The target was a C2H2-type domain-containing protein from the Asgard group, possibly a single domain of it.

Target sequence: MSLDEIPNQITVSLGRRGFDPIHPKQCSKCGNPNQSRLKLLEKIEQDKVIHEKGEKSTIDYKIQCLNCQNIFYIRLQHLIHYQEDEEKRVTTKVNILDVNKNDLGWLGNY

Starting nanobody (VHH), numbered sequentially along the chain: QVQLQESGGGLVQAGGSLRLSCAASGSISGVSLMGWYRQAPGKEREFVAAIFAKPFTAYADSVKGRFTISRDNAKNTVYLQMNSLKPEDTAVYYCAVADNGGRSEEYWGQGTQVTVSS

Backbone model:
């Protein structure tokens, strides 16, 4: 298992002018950005929610920081909207959770 | 609706410092990201800095090491400490806020002028 499915940076899109990238792969407590010091403990996939106009899937990556031993989650929620004449569009929402899965905040979408 | 009030701009000599503030008010269900953009005359608006929480920050390469973004969550206020200012930092600085959900809700301030004289 690896953290490669999580982007190294997220450009927050605010309509026509997004915030420039936030780096999600860092410890939520000490800020350590060295990915070799972030140990993936578990990838947790929830059942997809599927309906005629779209679907939602949620993946939690449980991570331990090897510098400060903090355990946290990066949550990816893939939101897919089907359109009649075009290929589906995917937006992925990124949140950080503490060890108890309390939401520490939204880091942006990609 | 969210309203943004910027303050702290002004005229400063090169090498000097300014601190910008942006207070967010109104119906914010979960302000997740706050940040700053700037626009110099005749140029496109460009990213400066953003913050969600202390370790989750981003800076444009041109300001790294000179500017520091911070926030006071109790006041829904973001700050930009600008040190070692250069004439090329002259611009209107805009506060921006994206609440939880991001894609459908973004808010912008009216801007505050920063002028750095050589």
């Amino acid at each position: 298992m690896s953290l490669d499915e999580i982007p190294n940076q997220i450009t927050v899109s605010l309509g026509r002018r997004g915030f420039d990238p936030i780096h999600p792969k860092q410890c939520s407590k000490c800020g350590n950005p060295n990915q070799s010091r972030l140990k993936l403990l578990e990838k947790i996939e929830q059942d997809k929610v599927i309906h005629e106009k779209g679907e939602k899937s949620t993946i939690d990556y449980k991570i331990q920081c090897l510098n400060c031993q903090n355990i946290f989650y990066i949550r990816l929620q893939h939101l897919i909207h089907y359109q009649e004449d075009e290929e589906k569009r995917v937006t992925t929402k990124v949140n950080i959770l503490d060890v108890n899965k309390n939401d520490l905040g939204w880091l942006g979408n990609y | 609706q969210v309203q943004l009030q910027e303050s702290g701009g002004g005229l400063v000599q090169a090498g000097g410092s300014l601190r910008l503030s942006c207070a967010a008010s109104g119906s914010i269900s979960g302000v997740s990201l706050m940040g700053w953009y700037r626009q110099a005359p005749g140029k496109e608006r460009e990213f400066v800095a953003a913050i969600f929480a202390k370790p989750f920050t981003a800076y444009a390469d041109s300001v790294k090491g000179r500017f520091t973004i911070s926030r006071d969550n109790a006041k829904n206020t973001v700050y930009l400490q600008m040190n070692s200012l250069k004439p090329e930092d002259t611009a209107v600085y805009y506060c921006a806020v994206a609440d939880n959900g991001g894609r459908s809700e973004e808010y912008w301030g009216q801007g505050t002028q920063v002028t750095v004289s050589s």

Every structure and outcome here reflects how a prediction model saw the interface, and none was measured in a laboratory.

## Mutant 1: S32L/L33I/A58M

In the binder's CDR1, S32 had no steady contact and L33 packed against target V12, F19 and W106, while A58 in CDR2 lay against target I22. With all three edited, the modelled interface deteriorated, and the starting design remained the parent sequence. The mutant had no reliable docking pose, so the loss could not be traced to any one edit.

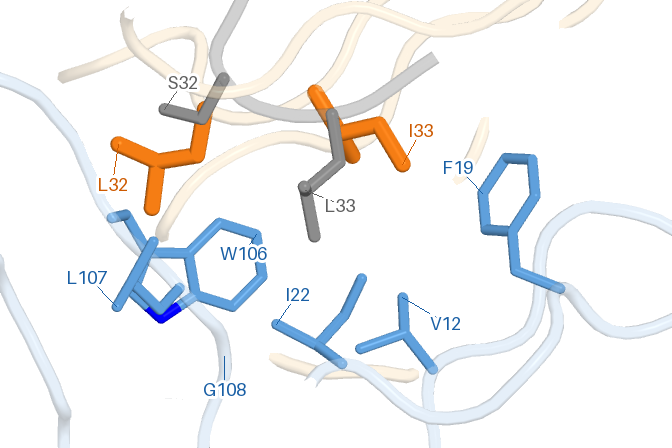
L33I and S32L near target V12, F19 and W106, with old side chains in gray, new ones in orange and target residues in blue. These views use one predicted model apiece and draw its polar contacts as dashes; only those that persist from model to model count as bonds in the text.

## Mutant 2: F52A

The ring of binder F52, in CDR2, rested on target L104, G105 and L107. Trimming it to a methyl group had a positive predicted effect, and this mutant became the parent sequence. A52 still touched target L107, and binder V31 gained packing against target D103. The ring may have been too bulky, keeping the neighbouring CDR1 from settling against the target.

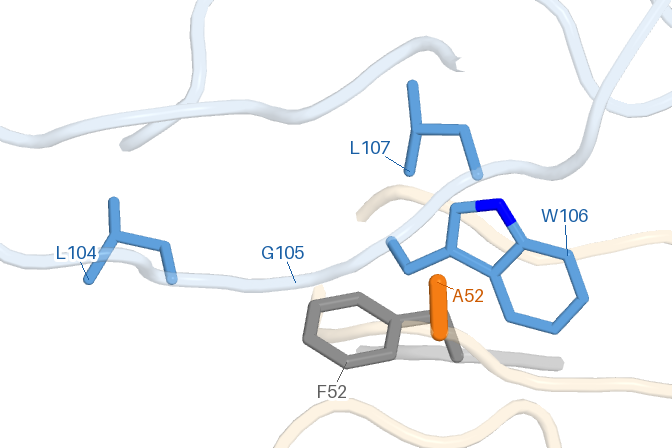
F52A beside target L104, G105, W106 and L107.

## Mutant 3: V31I/A50D/D99R

Binder V31 packed against target D103 and G105 and shared a backbone hydrogen bond with W106. Binder A50 touched target V12, and D99 in CDR3 only grazed target W106. The modelled interface deteriorated sharply, and the edits were dropped. No dependable pose emerged. An aspartate pressed against valine would be costly to strip of water, although A50D was not tested alone.

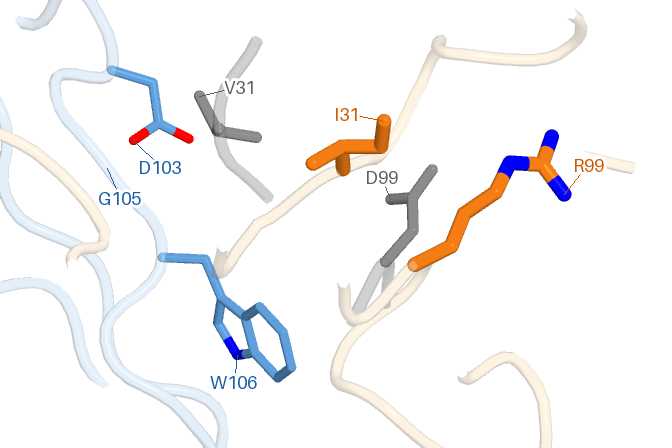
V31I and D99R laid onto the parent's pose, near target D103, G105 and W106.

## Mutant 4: L33T

In the parent sequence, binder L33 packed against target W106 and L107. The predicted effect of threonine was negative, so leucine stayed. T33 merely brushed target V12 and W106, and packing was lost between binder V31 and target D103 and between binder A96 and target L14. Threonine was probably too short and polar for these hydrophobic surroundings.

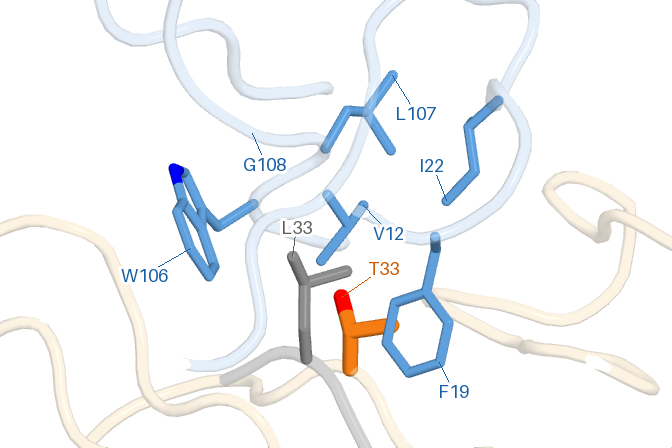
L33T among target V12, I22, W106 and L107.

## Mutant 5: L33V/F56K/A98Y

Binder L33 and A98 both lay against target W106, with L33 also reaching L107. Binder F56, in CDR2, sat among target P24, Q26, S28, I96 and L107. Together the edits had a strongly negative predicted effect and were discarded. The mutant could not be placed with confidence. Exchanging a well-surrounded ring for a charged lysine was a plausible cause, but either other edit could have contributed.

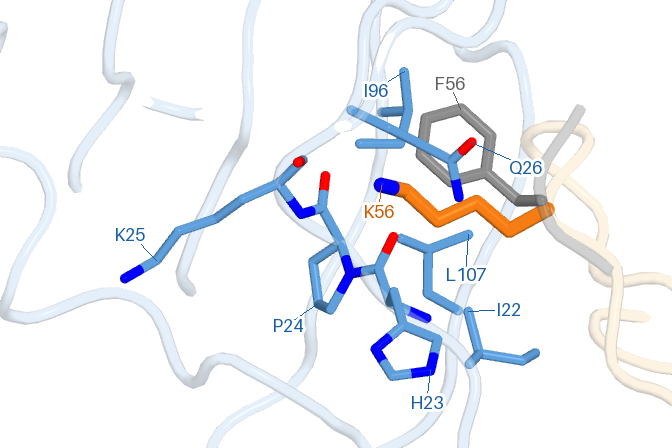
F56K laid onto the parent's pose, among target P24, Q26, I96 and L107.

## Mutant 6: P55G

Binder P55, in CDR2, packed against S28 and G31 in a target loop. With glycine there, the modelled interface deteriorated greatly, and the parent sequence was kept. No convincing binding pose remained. Glycine offers no side chain for packing and makes the backbone more flexible, and either change could have unsettled CDR2.

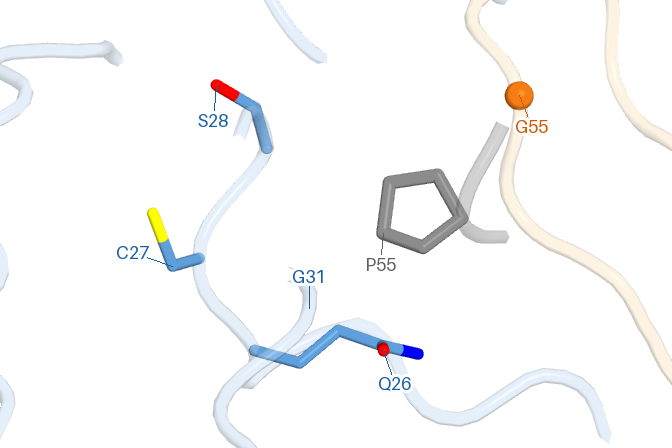
P55G laid onto the parent's pose, beside target Q26, C27, S28 and G31.

## Mutant 7: F56M

This edit replaced the binder ring that lay among target P24, Q26, S28, I96 and L107. Its predicted effect was negative, and it was not retained. M56 kept target Q26, I96 and L107 but lost P24 and S28. Binder Y37 gained target F19, while binder A96 and W108 lost target L14 and G15, respectively. A slender, flexible chain apparently covered the site less well than a flat ring.

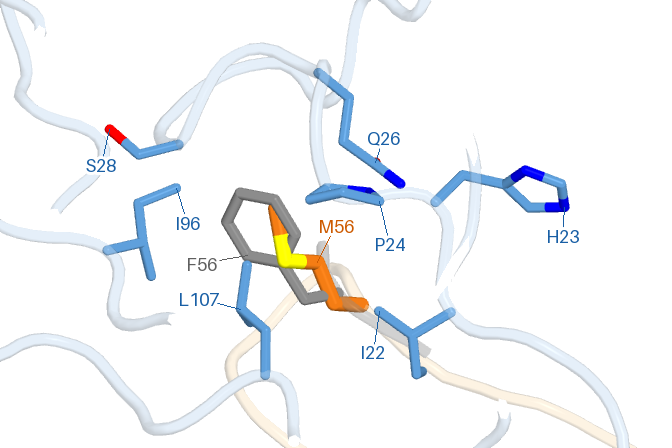
F56M among target P24, Q26, S28, I96 and L107.

## Mutant 8: P55H/N100W

Binder P55 touched target S28 and G31, and N100 in CDR3 touched target W106. The modelled interface improved, and both edits entered the parent sequence.

H55 hydrogen-bonded through its backbone to target Q26, formed another hydrogen bond to the backbone of K29, and packed against C30 and G31. W100 spread across target L79, K93 and W106. Binder K64 also gained a salt bridge to target D20, although some packing against L14, G15 and D20 was lost. Histidine plausibly suited the loop's exposed backbone, and tryptophan the broad surface of the target's strands, but their contributions could not be separated here.

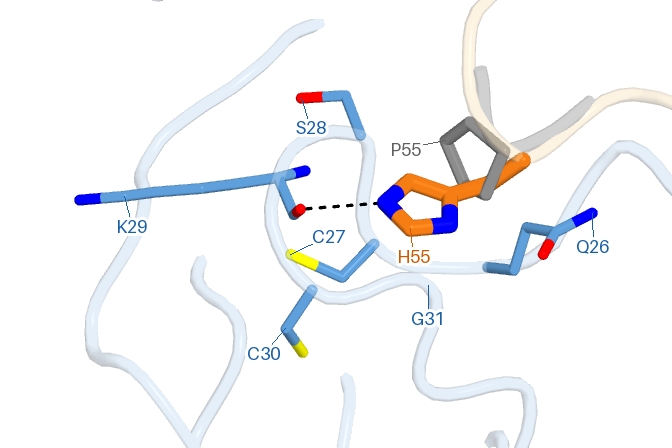
P55H along the target loop from Q26 to G31.

## Mutant 9: A50P/A52N/F56H

All three edits fell in the binder's CDR2. A50 lightly touched target L14, A52 packed against L107, and F56 contacted I22, P24, Q26, S28, I96 and L107. The predicted effect was strongly negative, leaving the parent sequence unchanged. No trustworthy pose was found. Proline may have distorted the backbone, or the more polar residues may have been poor partners for target L107.

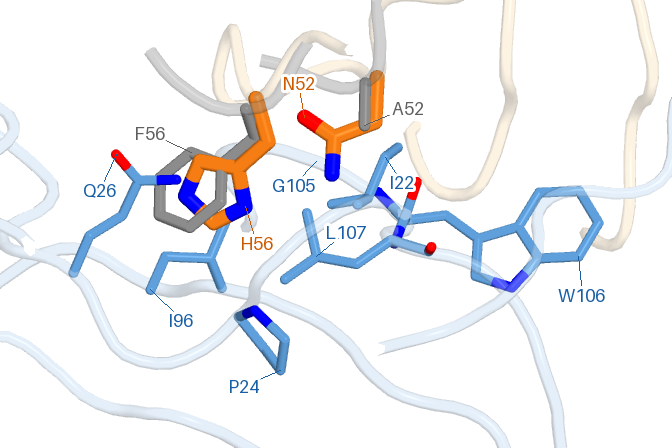
F56H and A52N laid onto the parent's pose, near target P24, Q26, I96 and L107.

## Mutant 10: L33I

Binder L33 was now packed against target V12 and W106. With its isomer isoleucine, the modelled interface improved, and the edit was carried forward. I33 touched the same residues. Binder S104 gained packing on target W106, while V31 lost its backbone hydrogen bond there, and binder D61 no longer lay close to the like-charged target D20.

The unchanged partners at position 33 did not explain the gain, which may have come from a subtle shift in fit. The same edit had been part of the unfavorable mutant 1, but with other edits and on another parent sequence.

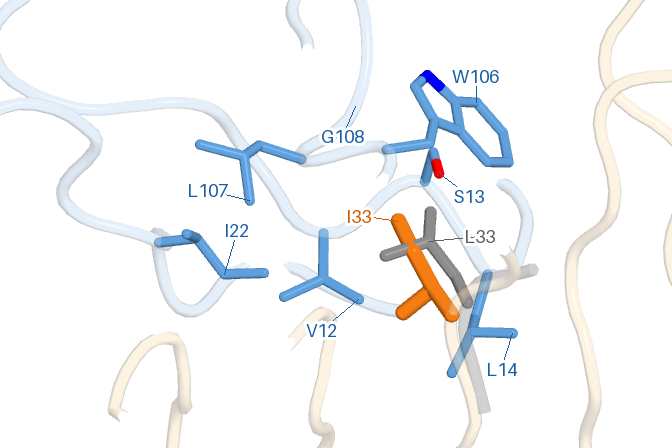
L33I among target V12, L14, I22, W106 and L107.

## Mutant 11: A58S

Binder A58 packed against target D20. Adding a hydroxyl left the modelled interface essentially unchanged, and the edit was not adopted at this point. S58 kept the packing and formed a hydrogen bond to the backbone of target P21. That bond may only have repaid the cost of taking the hydroxyl out of water.

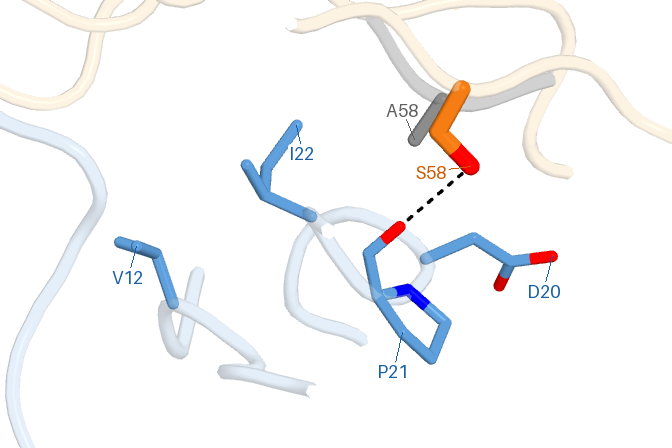
A58S beside target D20, P21 and I22.

## Mutant 12: H55L

Binder H55 was hydrogen-bonded to target Q26 and K29 and packed against C30 and G31. Leucine had a negative predicted effect, so histidine was retained. L55 packed only against target K29, and both hydrogen bonds were gone, although binder V31 regained its backbone bond to target W106. This loop seemed to favor a polar ring over aliphatic bulk, supporting a role for histidine in mutant 8.

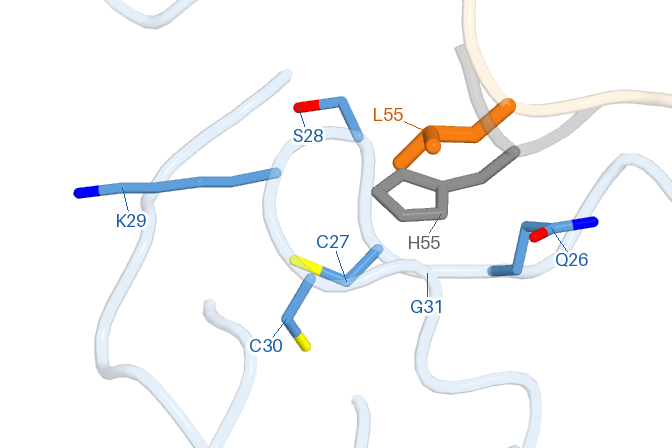
H55L along the target loop from Q26 to G31.

## Mutant 13: A58S/D99V/S104L

Binder A58 lay against target D20. In CDR3, D99 made only glancing contact with target W106, while S104 packed against it. The predicted effect was positive, and all three edits joined the parent sequence.

S58 hydrogen-bonded to the backbone of target D20 and P21, V99 still only skimmed W106, and the binder's new L104 packed against target V12. Binder V31 lost its packing on target D103 and G105, as did A98 on W106. Because A58S alone had been neutral, the gain probably involved the CDR3 edits, perhaps through the hydrophobic contact with V12.

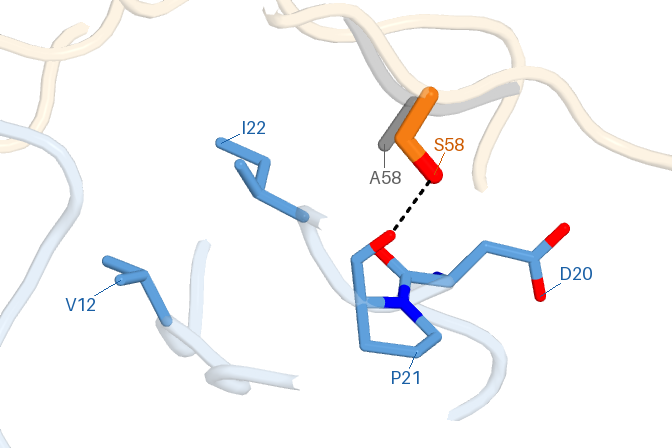
A58S near target V12, D20, P21 and I22.

## Mutant 14: I33Y

By this stage binder I33 was nestled among target V12, I22, W106 and L107. Tyrosine caused the modelled interface to deteriorate severely and was rejected. Y33 kept target V12 and W106 but lost I22 and L107. Taken with the threonine result, this suggested a site suited to a medium-sized aliphatic group, with little room for a long aromatic one.

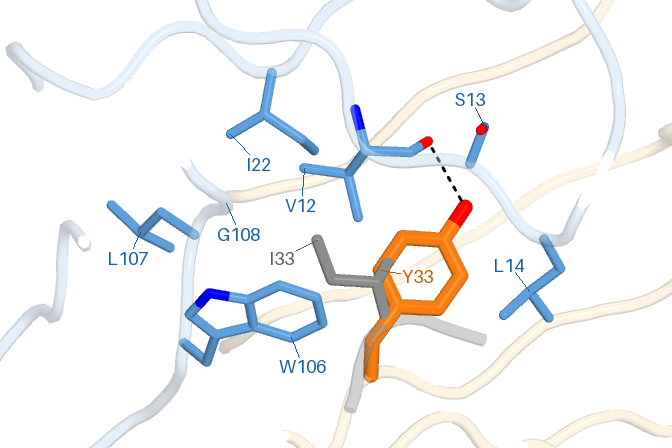
I33Y among target V12, I22, W106 and L107.

## Mutant 15: A98W/V99M/W100M

In the binder's CDR3, A98 lightly touched target V12, L14 and W106, and V99 grazed W106. Binder W100 packed across target T91, K93, W106 and N109. The modelled interface deteriorated, and none of the edits was kept.

Of the residues that W100 had covered, M100 retained only W106, which W98 and M99 scarcely reached. Binder I33 lost target V12 and L107, and Y37 lost F19, though V31 regained D103. Removing the broad ring at 100 or crowding position 98 could each have been responsible.

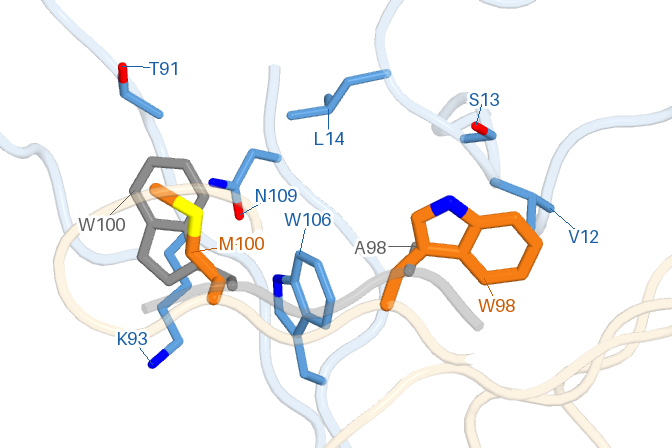
W100M and A98W near target V12, T91, K93, W106 and N109.

## Mutant 16: A53E

Binder A53, in CDR2, sat just within reach of target I96, L104 and G105. The predicted effect of glutamate was strongly negative, and alanine stayed. E53 kept only a faint contact with target L104. So small a change in contacts did not explain the loss, but a longer, charged side chain was probably hard to accommodate beside this nonpolar patch.

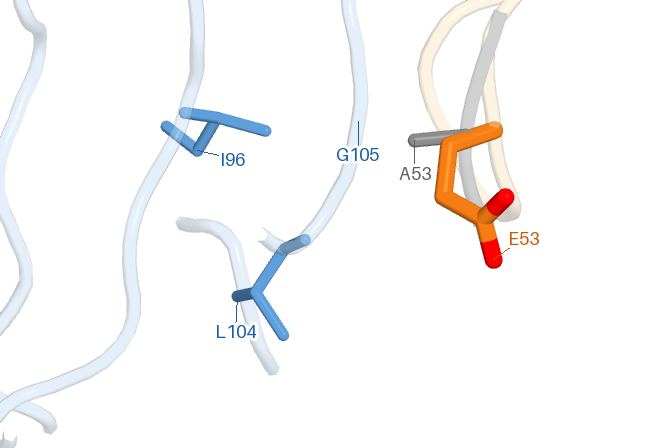
A53E beside target I96, L104 and G105.

## Mutant 17: F56P

Binder F56 still lay among target P24, Q26, S28, I96 and L107. With proline, the modelled interface deteriorated markedly, so the parent sequence stood. P56 touched target I22, H23, Q26 and L107, giving up P24, S28 and I96. Binder H55 gained packing on target S28 and T57 a backbone hydrogen bond to Q26, but binder Y37, F47 and A50 all lost target F19. The short, constrained residue apparently altered how the whole binder was seated.

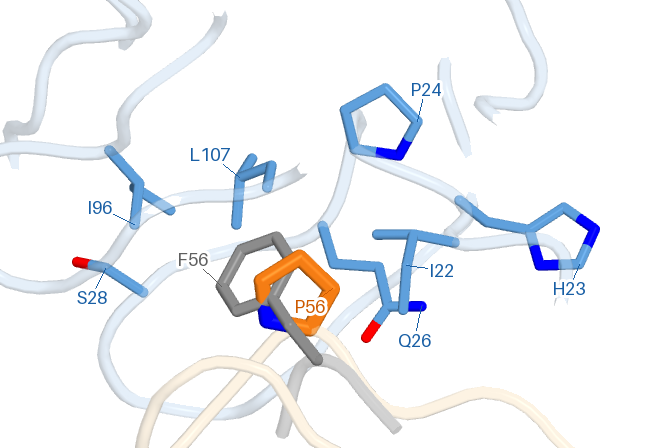
F56P among target I22, H23, P24, Q26, I96 and L107.

## Mutant 18: F56L

Here leucine replaced the same binder ring, in its site between the target's P24–S28 segment and I96 and L107. The predicted effect was again strongly negative, and phenylalanine was kept.

L56 retained all its predecessor's partners except S28. However, binder H55 lost its hydrogen bond to target Q26, S58 lost its bond to D20, and A50 came away from F19. New packing of binder H55 on target K29 and A98 on W106 did not compensate. Hydrophobicity alone seemed insufficient, and the ring's shape may have helped position the rest of CDR2.

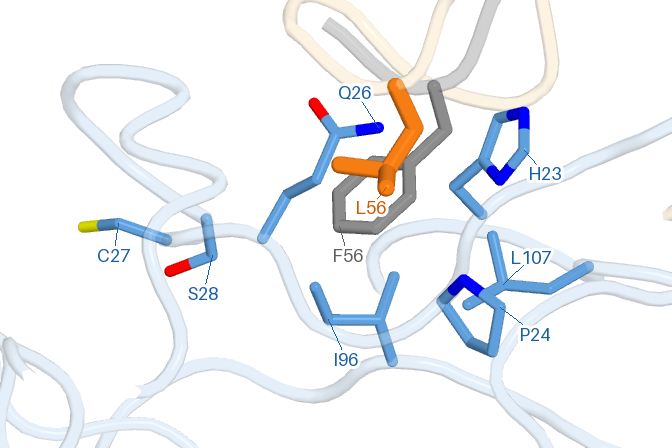
F56L among target P24, Q26, S28, I96 and L107.

## Mutant 19: Y59F

Binder Y59, in CDR2, had only marginal contact with target D20. Removing its hydroxyl had a neutral predicted effect, and the parent sequence was left as it was. F59 remained just as peripheral, while binder L104 gained packing on target W106. The hydroxyl appeared to contribute little to recognition.

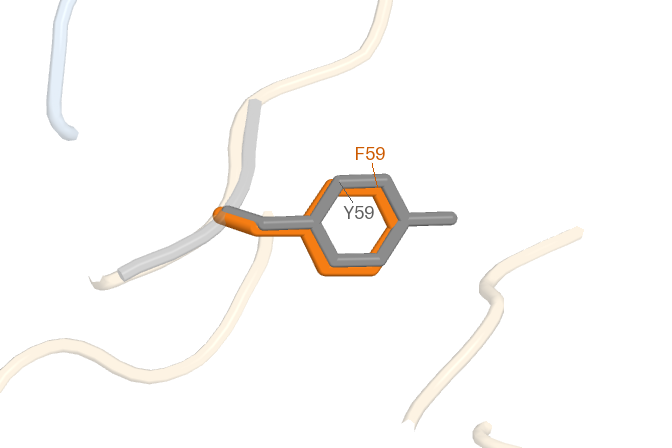
Y59F, with no target residue close enough to be drawn.

## The final design and the target's preferences

The best design overall was mutant 13, which carried L33I/F52A/P55H/A58S/D99V/N100W/S104L relative to the start. Its modelled interface was greatly improved and was predicted with confidence.

Final sequence: QVQLQESGGGLVQAGGSLRLSCAASGSISGVSIMGWYRQAPGKEREFVAAIAAKHFTSYADSVKGRFTISRDNAKNTVYLQMNSLKPEDTAVYYCAVAVWGGRLEEYWGQGTQVTVSS

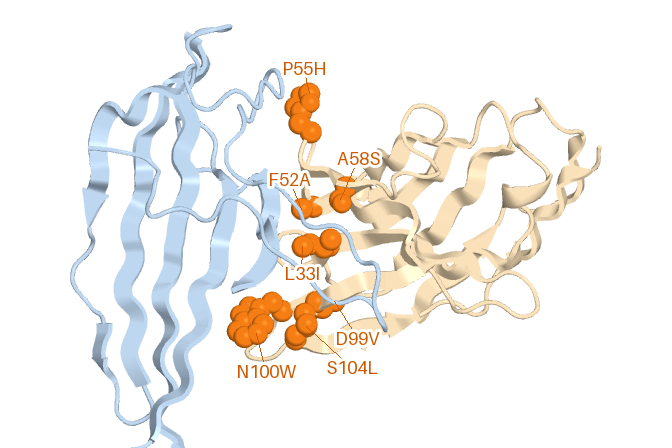
The whole final complex, with the target in pale blue, the binder in pale orange and the side chains that differ from the start as orange spheres.

The predictions favored two closely fitted hydrophobic residues on the binder: isoleucine at 33, among target V12, I22, W106 and L107, and phenylalanine at 56, among target P24, Q26, S28, I96 and L107. Nearby, alanine was preferred to phenylalanine at 52 and to glutamate at 53. Histidine at 55 suited the target's Q26–G31 loop, where it combined packing with hydrogen bonds.

Tryptophan at binder 100, over target T91, K93, W106 and N109, and leucine at binder 104, against target V12, were also favored, though each arrived together with other edits. Binder Y37, F47, A50 and W108 between them covered target L14 and F19, and binder E106 hydrogen-bonded to the backbone of target G15. Binder position 58 accepted alanine or serine, and position 59 either tyrosine or phenylalanine.

The predictions disfavored threonine or tyrosine at binder 33, glycine or leucine at 55, and every replacement tried for the ring at 56. Mutants that placed a charge against the target's nonpolar patches also fared poorly, although only A53E tested this in isolation.